# A nanobody against a bacterial SnoaL-like protein

The surface that this nanobody covers on its target, a bacterial SnoaL-like domain-containing protein, spans a helix with exposed nonpolar side chains, several strands, and loops rich in aspartate and glutamate.

Target sequence: MSDKNKAILEEANAAIAEGNNEGFLSCCTDDTEWMFVGDKTLKGKEAVRQYMAMTYIEPPKFMVSNLIAEGNFVTALGDITMKDEDGKAAHYSYCDIWRFRDGKIVELRAFVIKT

Starting nanobody: DVQLVESGGGLVQPGGSLRLSCAASGFTLSRLNAGWFRQAPGKEREFIGAIQSDSGRTFYAVSVKGRFTISRDNSKNTLYLQMNSLRPEDTAVYYCAALRLSRRSGGPGEFYWGQGTLVTVSS

Backbone model:
């Protein structure tokens, strides 16, 4: 069960890395939510699609250090580099907690800290 | 006092061209990723394309690629959508959008939307 969810997340993230946002979204439920803790929550697949469309014009460059799976959860630890408002590289460390239901992603709870 | 105001919509015949403008105020448009969406009656809002804040690189949905062009004039703080070879299926309300990312997390900080401008493609 948990190893299956790890594999699903790895395939979904590979889709993002290839610029295939719809490939990622196909792994999500319609009511999926992206919760950026301390910031806003994107509620529903359409909100996530709009954010990805406007943010991932180039596929994001992220590095996954660890995947930890238990039950219906997969936690991804890693780093991501993005451009800020001034066009300069901004580096973040993240702990993304993904919750699954019947092999689909229902929730991301993202703890992201600028480093 | 942040605003996005679309203009340039109207009636055009199939095969025609139209240029939409989106004037931004209260923020510097070139510092944010910006783009265009449309919504036909009874349908969900559809992503058309976007321009990246730093590189100026553009990306387009398959349905409009090769026919529509996004550009930005930084001196006028304005985003444009040039629409060529228009089809009846392009009939929709067109929305300008800009996304300011959160400095804390890189997630969604502010998503700005215009009020929309109607484009009707009909003989």
């Amino acid at each position: 069960m948990s190893d299956k969810n790890k594999a699903i997340l790895e395939e979904a993230n590979a889709a993002i890395a290839e610029g295939n946002n719809e490939g990622f979204l196909s792994c999500c439920t319609d009511d999926t939510e992206w919760m950026f803790v301390g910031d806003k929550t994107l509620k529903g697949k359409e909100a996530v699609r709009q954010y990805m469309a406007m943010t991932y014009i180039e596929p994001p460059k992220f590095m996954v250090s660890n995947l930890i799976a238990e039950g219906n959860f997969v936690t991804a630890l890693g780093d991501i580099t993005m451009k800020d408002e001034d066009g300069k590289a901004a580096h973040y460390s993240y702990c993304d907690i993904w919750r699954f239901r019947d092999g689909k992603i229902v929730e991301l709870r993202a703890f992201v800290i600028k480093t | 006092d942040v605003q996005l105001v679309e203009s340039g919509g109207g009636l055009v015949q199939p095969g025609g061209s139209l240029r939409l403008s989106c004037a931004a105020s209260g923020f510097t448009l070139s510092r944010l990723n910006a783009g265009w969406f449309r919504q036909a009656p009874g349908k969900e809002r559809e992503f058309i394309g976007a321009i990246q804040s730093d590189s100026g690189r553009t990306f387009y949905a398959v349905s409009v690629k090769g026919r529509f062009t996004i550009s930005r004039d930084n001196s006028k703080n304005t985003l444009y959508l040039q629409m060529n070879s228009l089809r009846p299926e392009d009939t929709a309300v067109y929305y300008c959008a800009a996304l300011r990312l959160s400095r804390r997390s890189g997630g969604p900080g502010e998503f700005y939307w215009g009020q929309g401008t109607l484009v009707t493609v009909s003989s």

All structures and outcomes here come from computation, not experiment. Numbering runs sequentially along each chain, without an antibody scheme. Each step edits the parent, meaning the best nanobody so far.

## CDR1, CDR2 and the CDR3 contact with the strands

Step 1 changes Arg31 to Tyr in CDR1 and Ile51 to Trp in CDR2. The arginine forms a salt bridge with target Asp86, while the isoleucine grazes target Ile57. The variant is predicted to bind worse. Tyr31 only brushes target Glu85, Trp51 gains nothing, and binder Asp54 loses its bridge to target Lys83. Lost charge pairing may contribute, though neither edit is isolated.

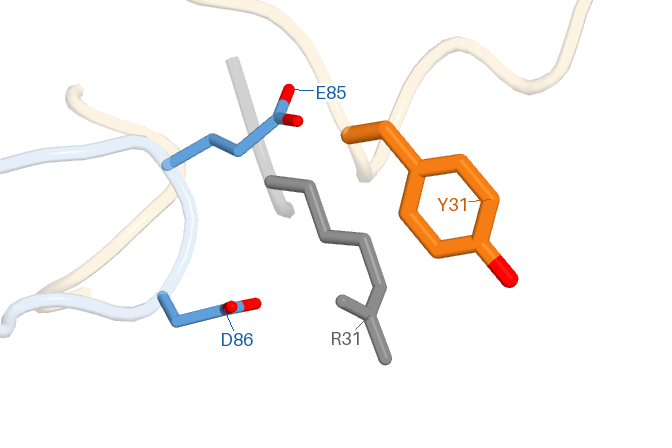
Arg31 to Tyr beside target Glu85 and Asp86, with the old side chain gray, the new one orange and target residues blue. Throughout, dashed lines are the polar contacts of just the one model drawn; some don't hold up in repeat predictions, and the text doesn't count them.

Step 2 combines Ile51 to Trp with Pro108 to Met. This CDR3 proline nestles against target Phe36, Leu42 and Tyr51. Predicted affinity is far lower, and the nanobody cannot be placed reliably. Either larger side chain could be responsible.

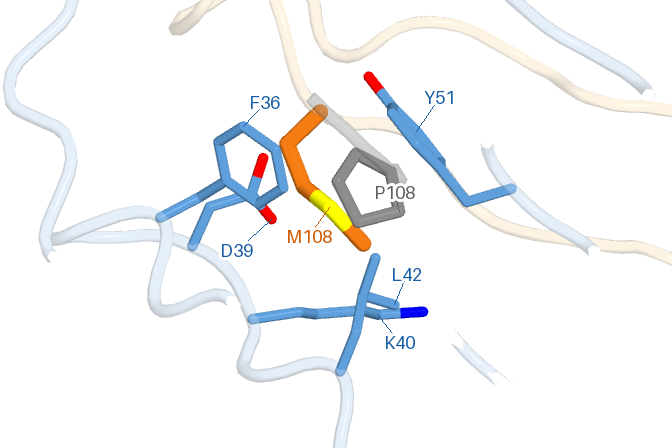
Pro108 to Met near target Phe36, Leu42 and Tyr51.

Step 3 changes Pro108 to Thr alone, against the same nonpolar cluster. The edit is predicted to be deleterious. Threonine keeps those neighbours and adds a backbone hydrogen bond to target Asp39, but binder Ser102 loses its own bond to that aspartate. Proline's ring probably holds CDR3 in a shape that serves several contacts.

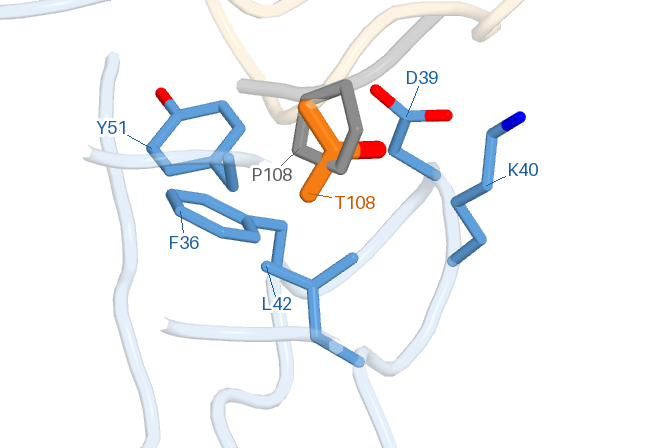
Pro108 to Thr near target Phe36, Asp39, Leu42 and Tyr51.

Step 4 takes the adjacent Gly107 to Leu, where glycine lightly touches target Phe36 and Tyr51. This design is less likely to bind, by the model. Leucine reaches target Phe36, Asp39 and Val112, yet binder residues 101 to 103 each lose an interaction, suggesting that the added bulk displaces the loop.

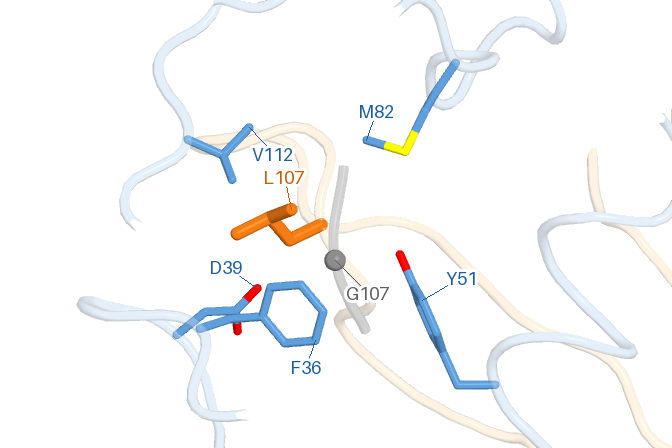
Gly107 to Leu among target Phe36, Asp39, Tyr51 and Val112.

## Around the acidic loop and the helix

Step 5 pairs Asp54 to Gly in CDR2 with Ser105 to Thr in CDR3. The aspartate forms a salt bridge with target Lys83; the serine hydrogen-bonds to target Asp39 and rests against target Val112. Predicted affinity is higher, and both edits enter the parent. Thr105 retains serine's contacts, Gly54 skims target Glu85 and Asp86, and binder Arg31 gains a bridge to that glutamate. Removing a negative charge beside an acidic loop may help, as may threonine's extra methyl, but their shares are unknown.

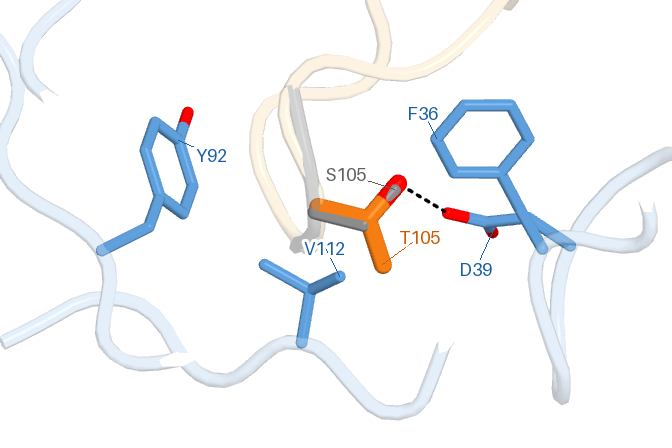
Ser105 to Thr beside target Asp39 and Val112.

Step 6 changes Leu101 to His, at a CDR3 position lying against Thr55 of the target helix. The variant is predicted to bind better and becomes the parent. Histidine keeps that contact, hydrogen-bonds to the threonine and also meets target Tyr51. Binder Arg103 gains salt bridges to target Asp84 and Asp86, while binder Arg31 loses its bridge to target Glu85. A polar ring plausibly suits these hydroxyl-bearing neighbours better than leucine does.

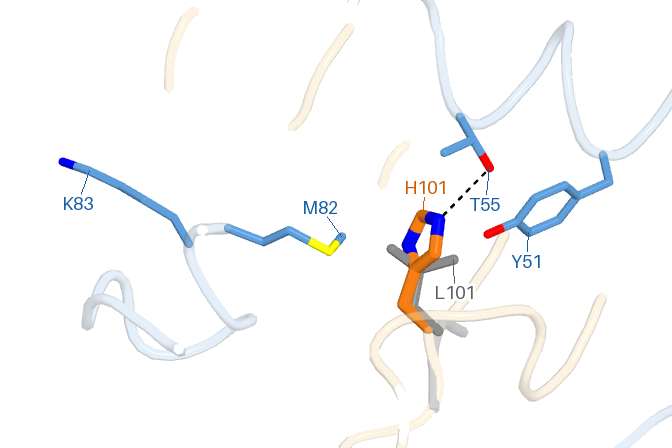
Leu101 to His beside target Tyr51, Thr55 and Met82.

Step 7 changes Arg103 to Tyr, replacing the side chain that now pairs with target Asp84 and Asp86. Predicted affinity is much lower. Tyrosine lies along the acidic loop and hydrogen-bonds to the backbone of target Glu85, and the main-chain bond to target Tyr92 survives. These contacts apparently cannot replace a positive charge between carboxylates.

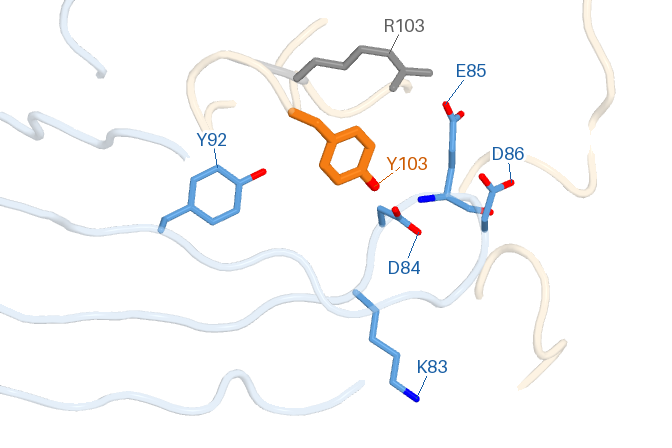
Arg103 to Tyr with target Asp84, Glu85, Asp86 and Tyr92.

Step 8 changes Gly109 to Gln in CDR3, where glycine just reaches target Lys40. The edit is predicted to be strongly deleterious. Glutamine adds no real contact, the nanobody shifts on the target, and binder Arg103 loses its salt bridges. Glycine may permit a backbone shape on which distant contacts depend.

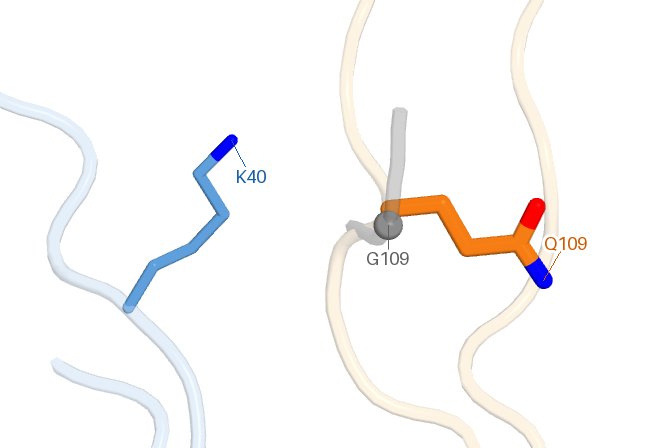
Gly109 to Gln beside target Lys40.

## Near target Ile57 and Asp39

Step 9 changes Phe59 to Tyr, at a CDR2 position leaning on target Ile57. The edit is predicted to be neutral and is not kept. The ring makes the same contact, and the hydroxyl seems to find no partner.

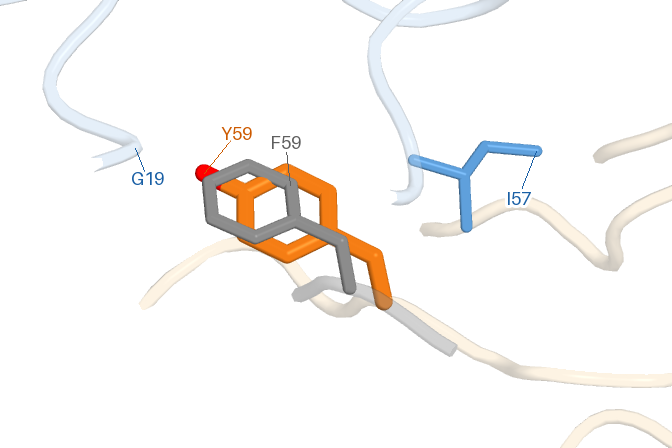
Phe59 to Tyr near target Gly19 and Ile57.

Step 10 shortens Ile51 to Val, where contact with target Ile57 is marginal. Predicted affinity is about the same, so the parent stands. Valine is equally peripheral, which probably explains the tolerance.

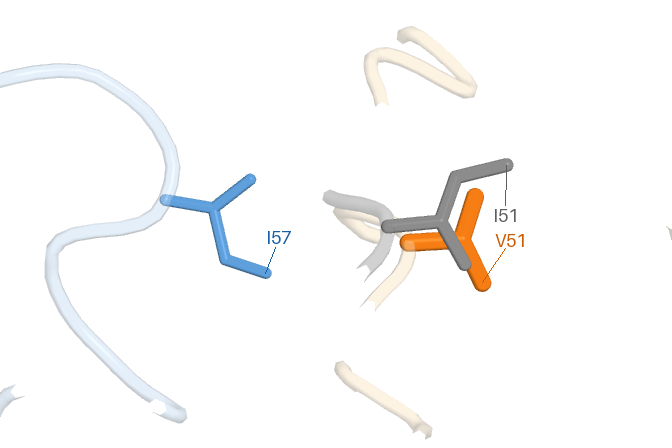
Ile51 to Val near target Ile57.

Step 11 changes Arg104 to Lys in CDR3, where arginine hydrogen-bonds to the backbone of target Gly38. By the model, the variant is about as likely to bind, and arginine stays. Lysine makes the same bond, so either donor appears adequate.

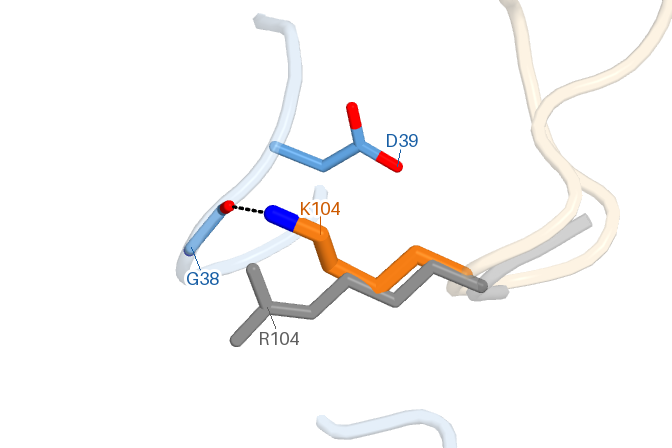
Arg104 to Lys beside target Gly38 and Asp39.

Step 12 joins Ser102 to His with Arg103 to Tyr. The serine hydrogen-bonds to target Asp39, and the arginine bridges target Asp84 and Asp86. The pair is predicted to bind far worse. His102 touches target Asp39 without the bond, and Tyr103 makes only glancing contacts. Since Tyr103 alone carries a large penalty, histidine's share is uncertain.

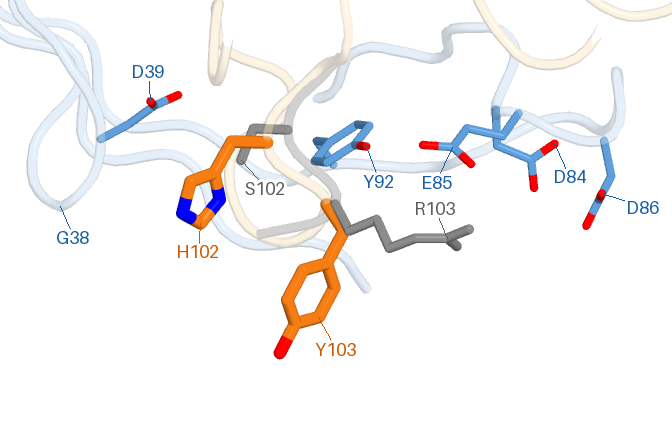
Ser102 to His and Arg103 to Tyr with target Asp39, Asp84, Asp86 and Tyr92.

## The helix face around target Met54

Step 13 changes Ala34 to Asn in CDR1, at the fringe of target Met54. Predicted affinity hardly moves, and the parent is retained. Asparagine also just skims the methionine, suggesting little role in recognition.

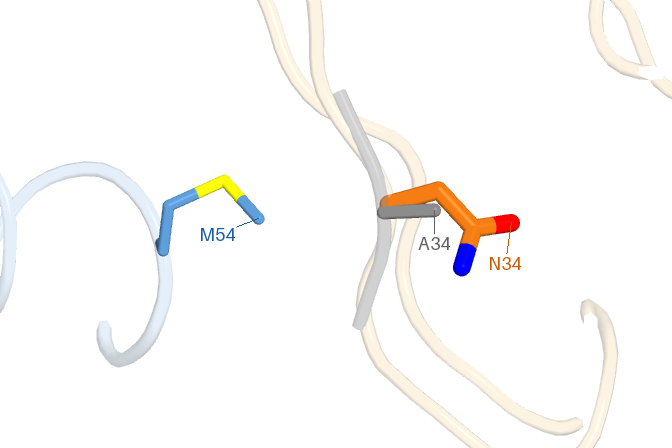
Ala34 to Asn near target Met54.

Step 14 changes Leu99 to Ile, where CDR3 covers target Tyr51 and Met54. The edit is predicted to be neutral and is set aside. Despite some changes elsewhere, isoleucine covers the same residues, so this patch seems to accept either branching pattern.

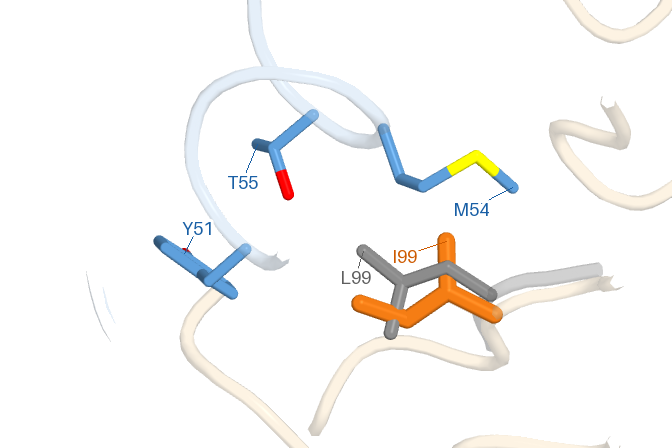
Leu99 to Ile against target Tyr51, Met54 and Thr55.

Step 15 makes two CDR3 edits, Arg100 to Lys and Phe111 to Asp. The arginine pairs with target Glu85, while the phenylalanine sits on target Gln50 and Met54. The design is far less likely to bind, by the model. Lys100 loses the salt bridge, Asp111 has no lasting contact, and binder His101 and Arg103 also lose interactions. Trading an aromatic ring for a charge beside methionine is probably costly, but the edits are not tested separately.

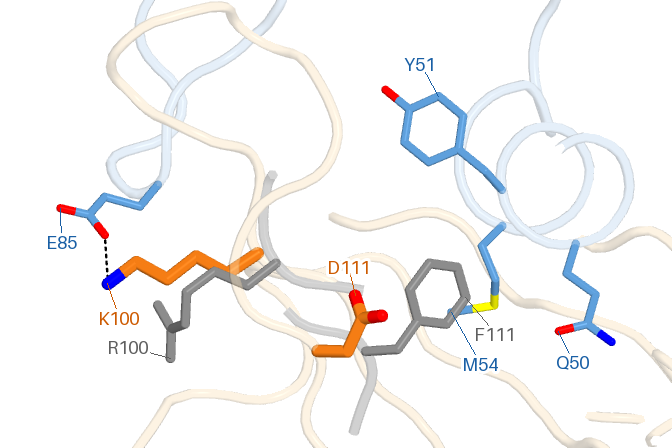
Arg100 to Lys and Phe111 to Asp with target Gln50, Met54 and Glu85.

## Target loops facing CDR1 and CDR2

Step 16 changes Phe59 to Pro, replacing the aromatic ring on target Ile57. The variant is predicted to bind about as well, and phenylalanine remains. Proline keeps the contact, as tyrosine does, so modest nonpolar contact may suffice.

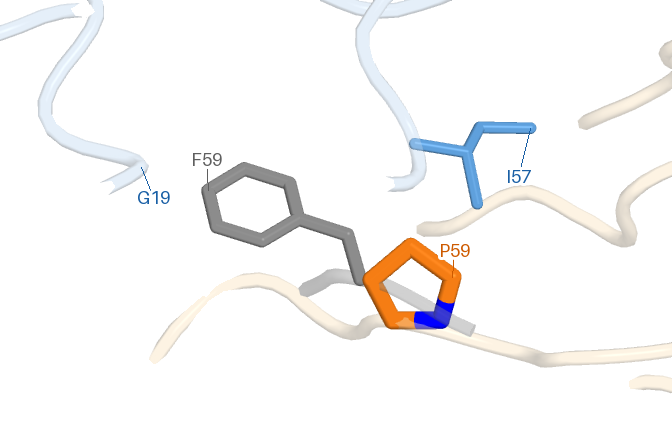
Phe59 to Pro near target Gly19 and Ile57.

Step 17 changes Leu32 to Lys in CDR1, where leucine lies against target Glu85. Predicted affinity is far lower. No reliable complex emerges, so contacts cannot explain the result. Although lysine could in principle pair with glutamate, leucine may be needed to support the shape of CDR1.

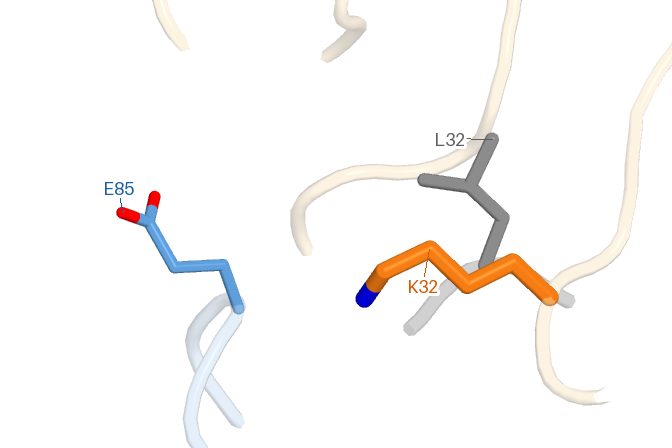
Leu32 to Lys beside target Glu85.

Step 18 changes Arg57 to Tyr in CDR2, where the parent's arginine rests on target Glu58. The edit is predicted to be beneficial and is kept. Tyrosine spreads across target Ile57, Glu58 and Pro59, while binder Phe59 and Arg100 gain packing against target Gly19 and Glu85, respectively. A broad ring likely fits the nonpolar surface flanking target Glu58.

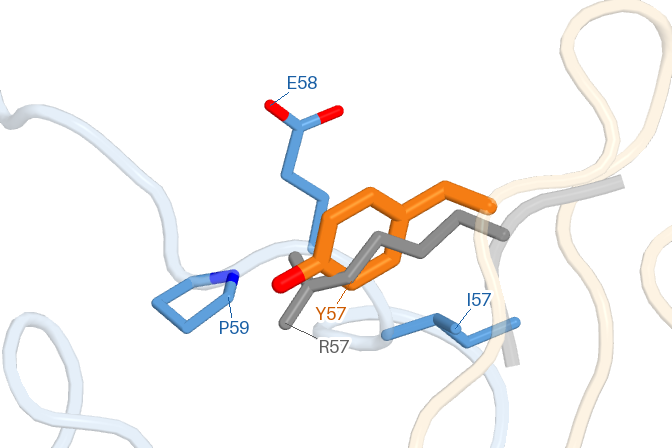
Arg57 to Tyr against target Ile57, Glu58 and Pro59.

## The interface as a whole

The best design carries Asp54 to Gly, Arg57 to Tyr, Leu101 to His and Ser105 to Thr. It is predicted to bind far better than the start, with a confidently modelled interface.

Final nanobody: DVQLVESGGGLVQPGGSLRLSCAASGFTLSRLNAGWFRQAPGKEREFIGAIQSGSGYTFYAVSVKGRFTISRDNSKNTLYLQMNSLRPEDTAVYYCAALRHSRRTGGPGEFYWGQGTLVTVSS

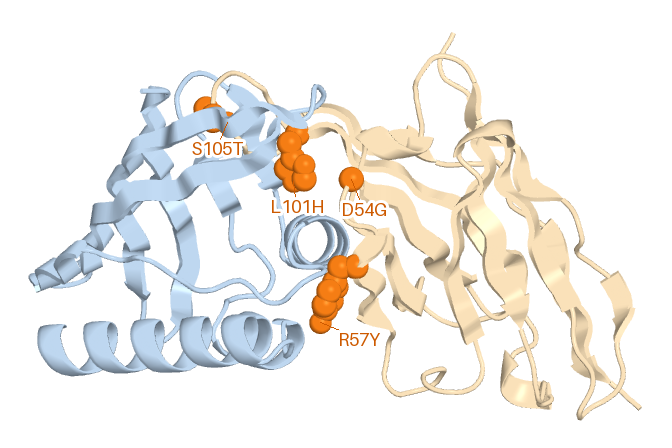
The final complex, with the target pale blue, the binder pale orange and side chains that differ from the start as orange spheres.

The predictions favor nonpolar cover for the target helix, supplied by binder Phe37, Phe111 and leucine or isoleucine at 99, with His101 bonding to target Thr55. Facing the acidic loop, they favor positive charge, most clearly binder Arg103, accompanied by Arg31 and Arg100. On the strands, the small hydroxyl side chains of binder Ser102 and Thr105 meet target Asp39, and binder Pro108 fits the nonpolar cluster. Tyrosine at binder position 57 suits the loop after the helix.

Binder positions 34, 59 and 104 tolerate the replacements tried. The predictions disfavor enlarging the binder's Gly107 or Gly109, replacing its Pro108, putting lysine at 32, or exchanging the charge at 103 for an aromatic ring, even where the new side chain touches more of the target.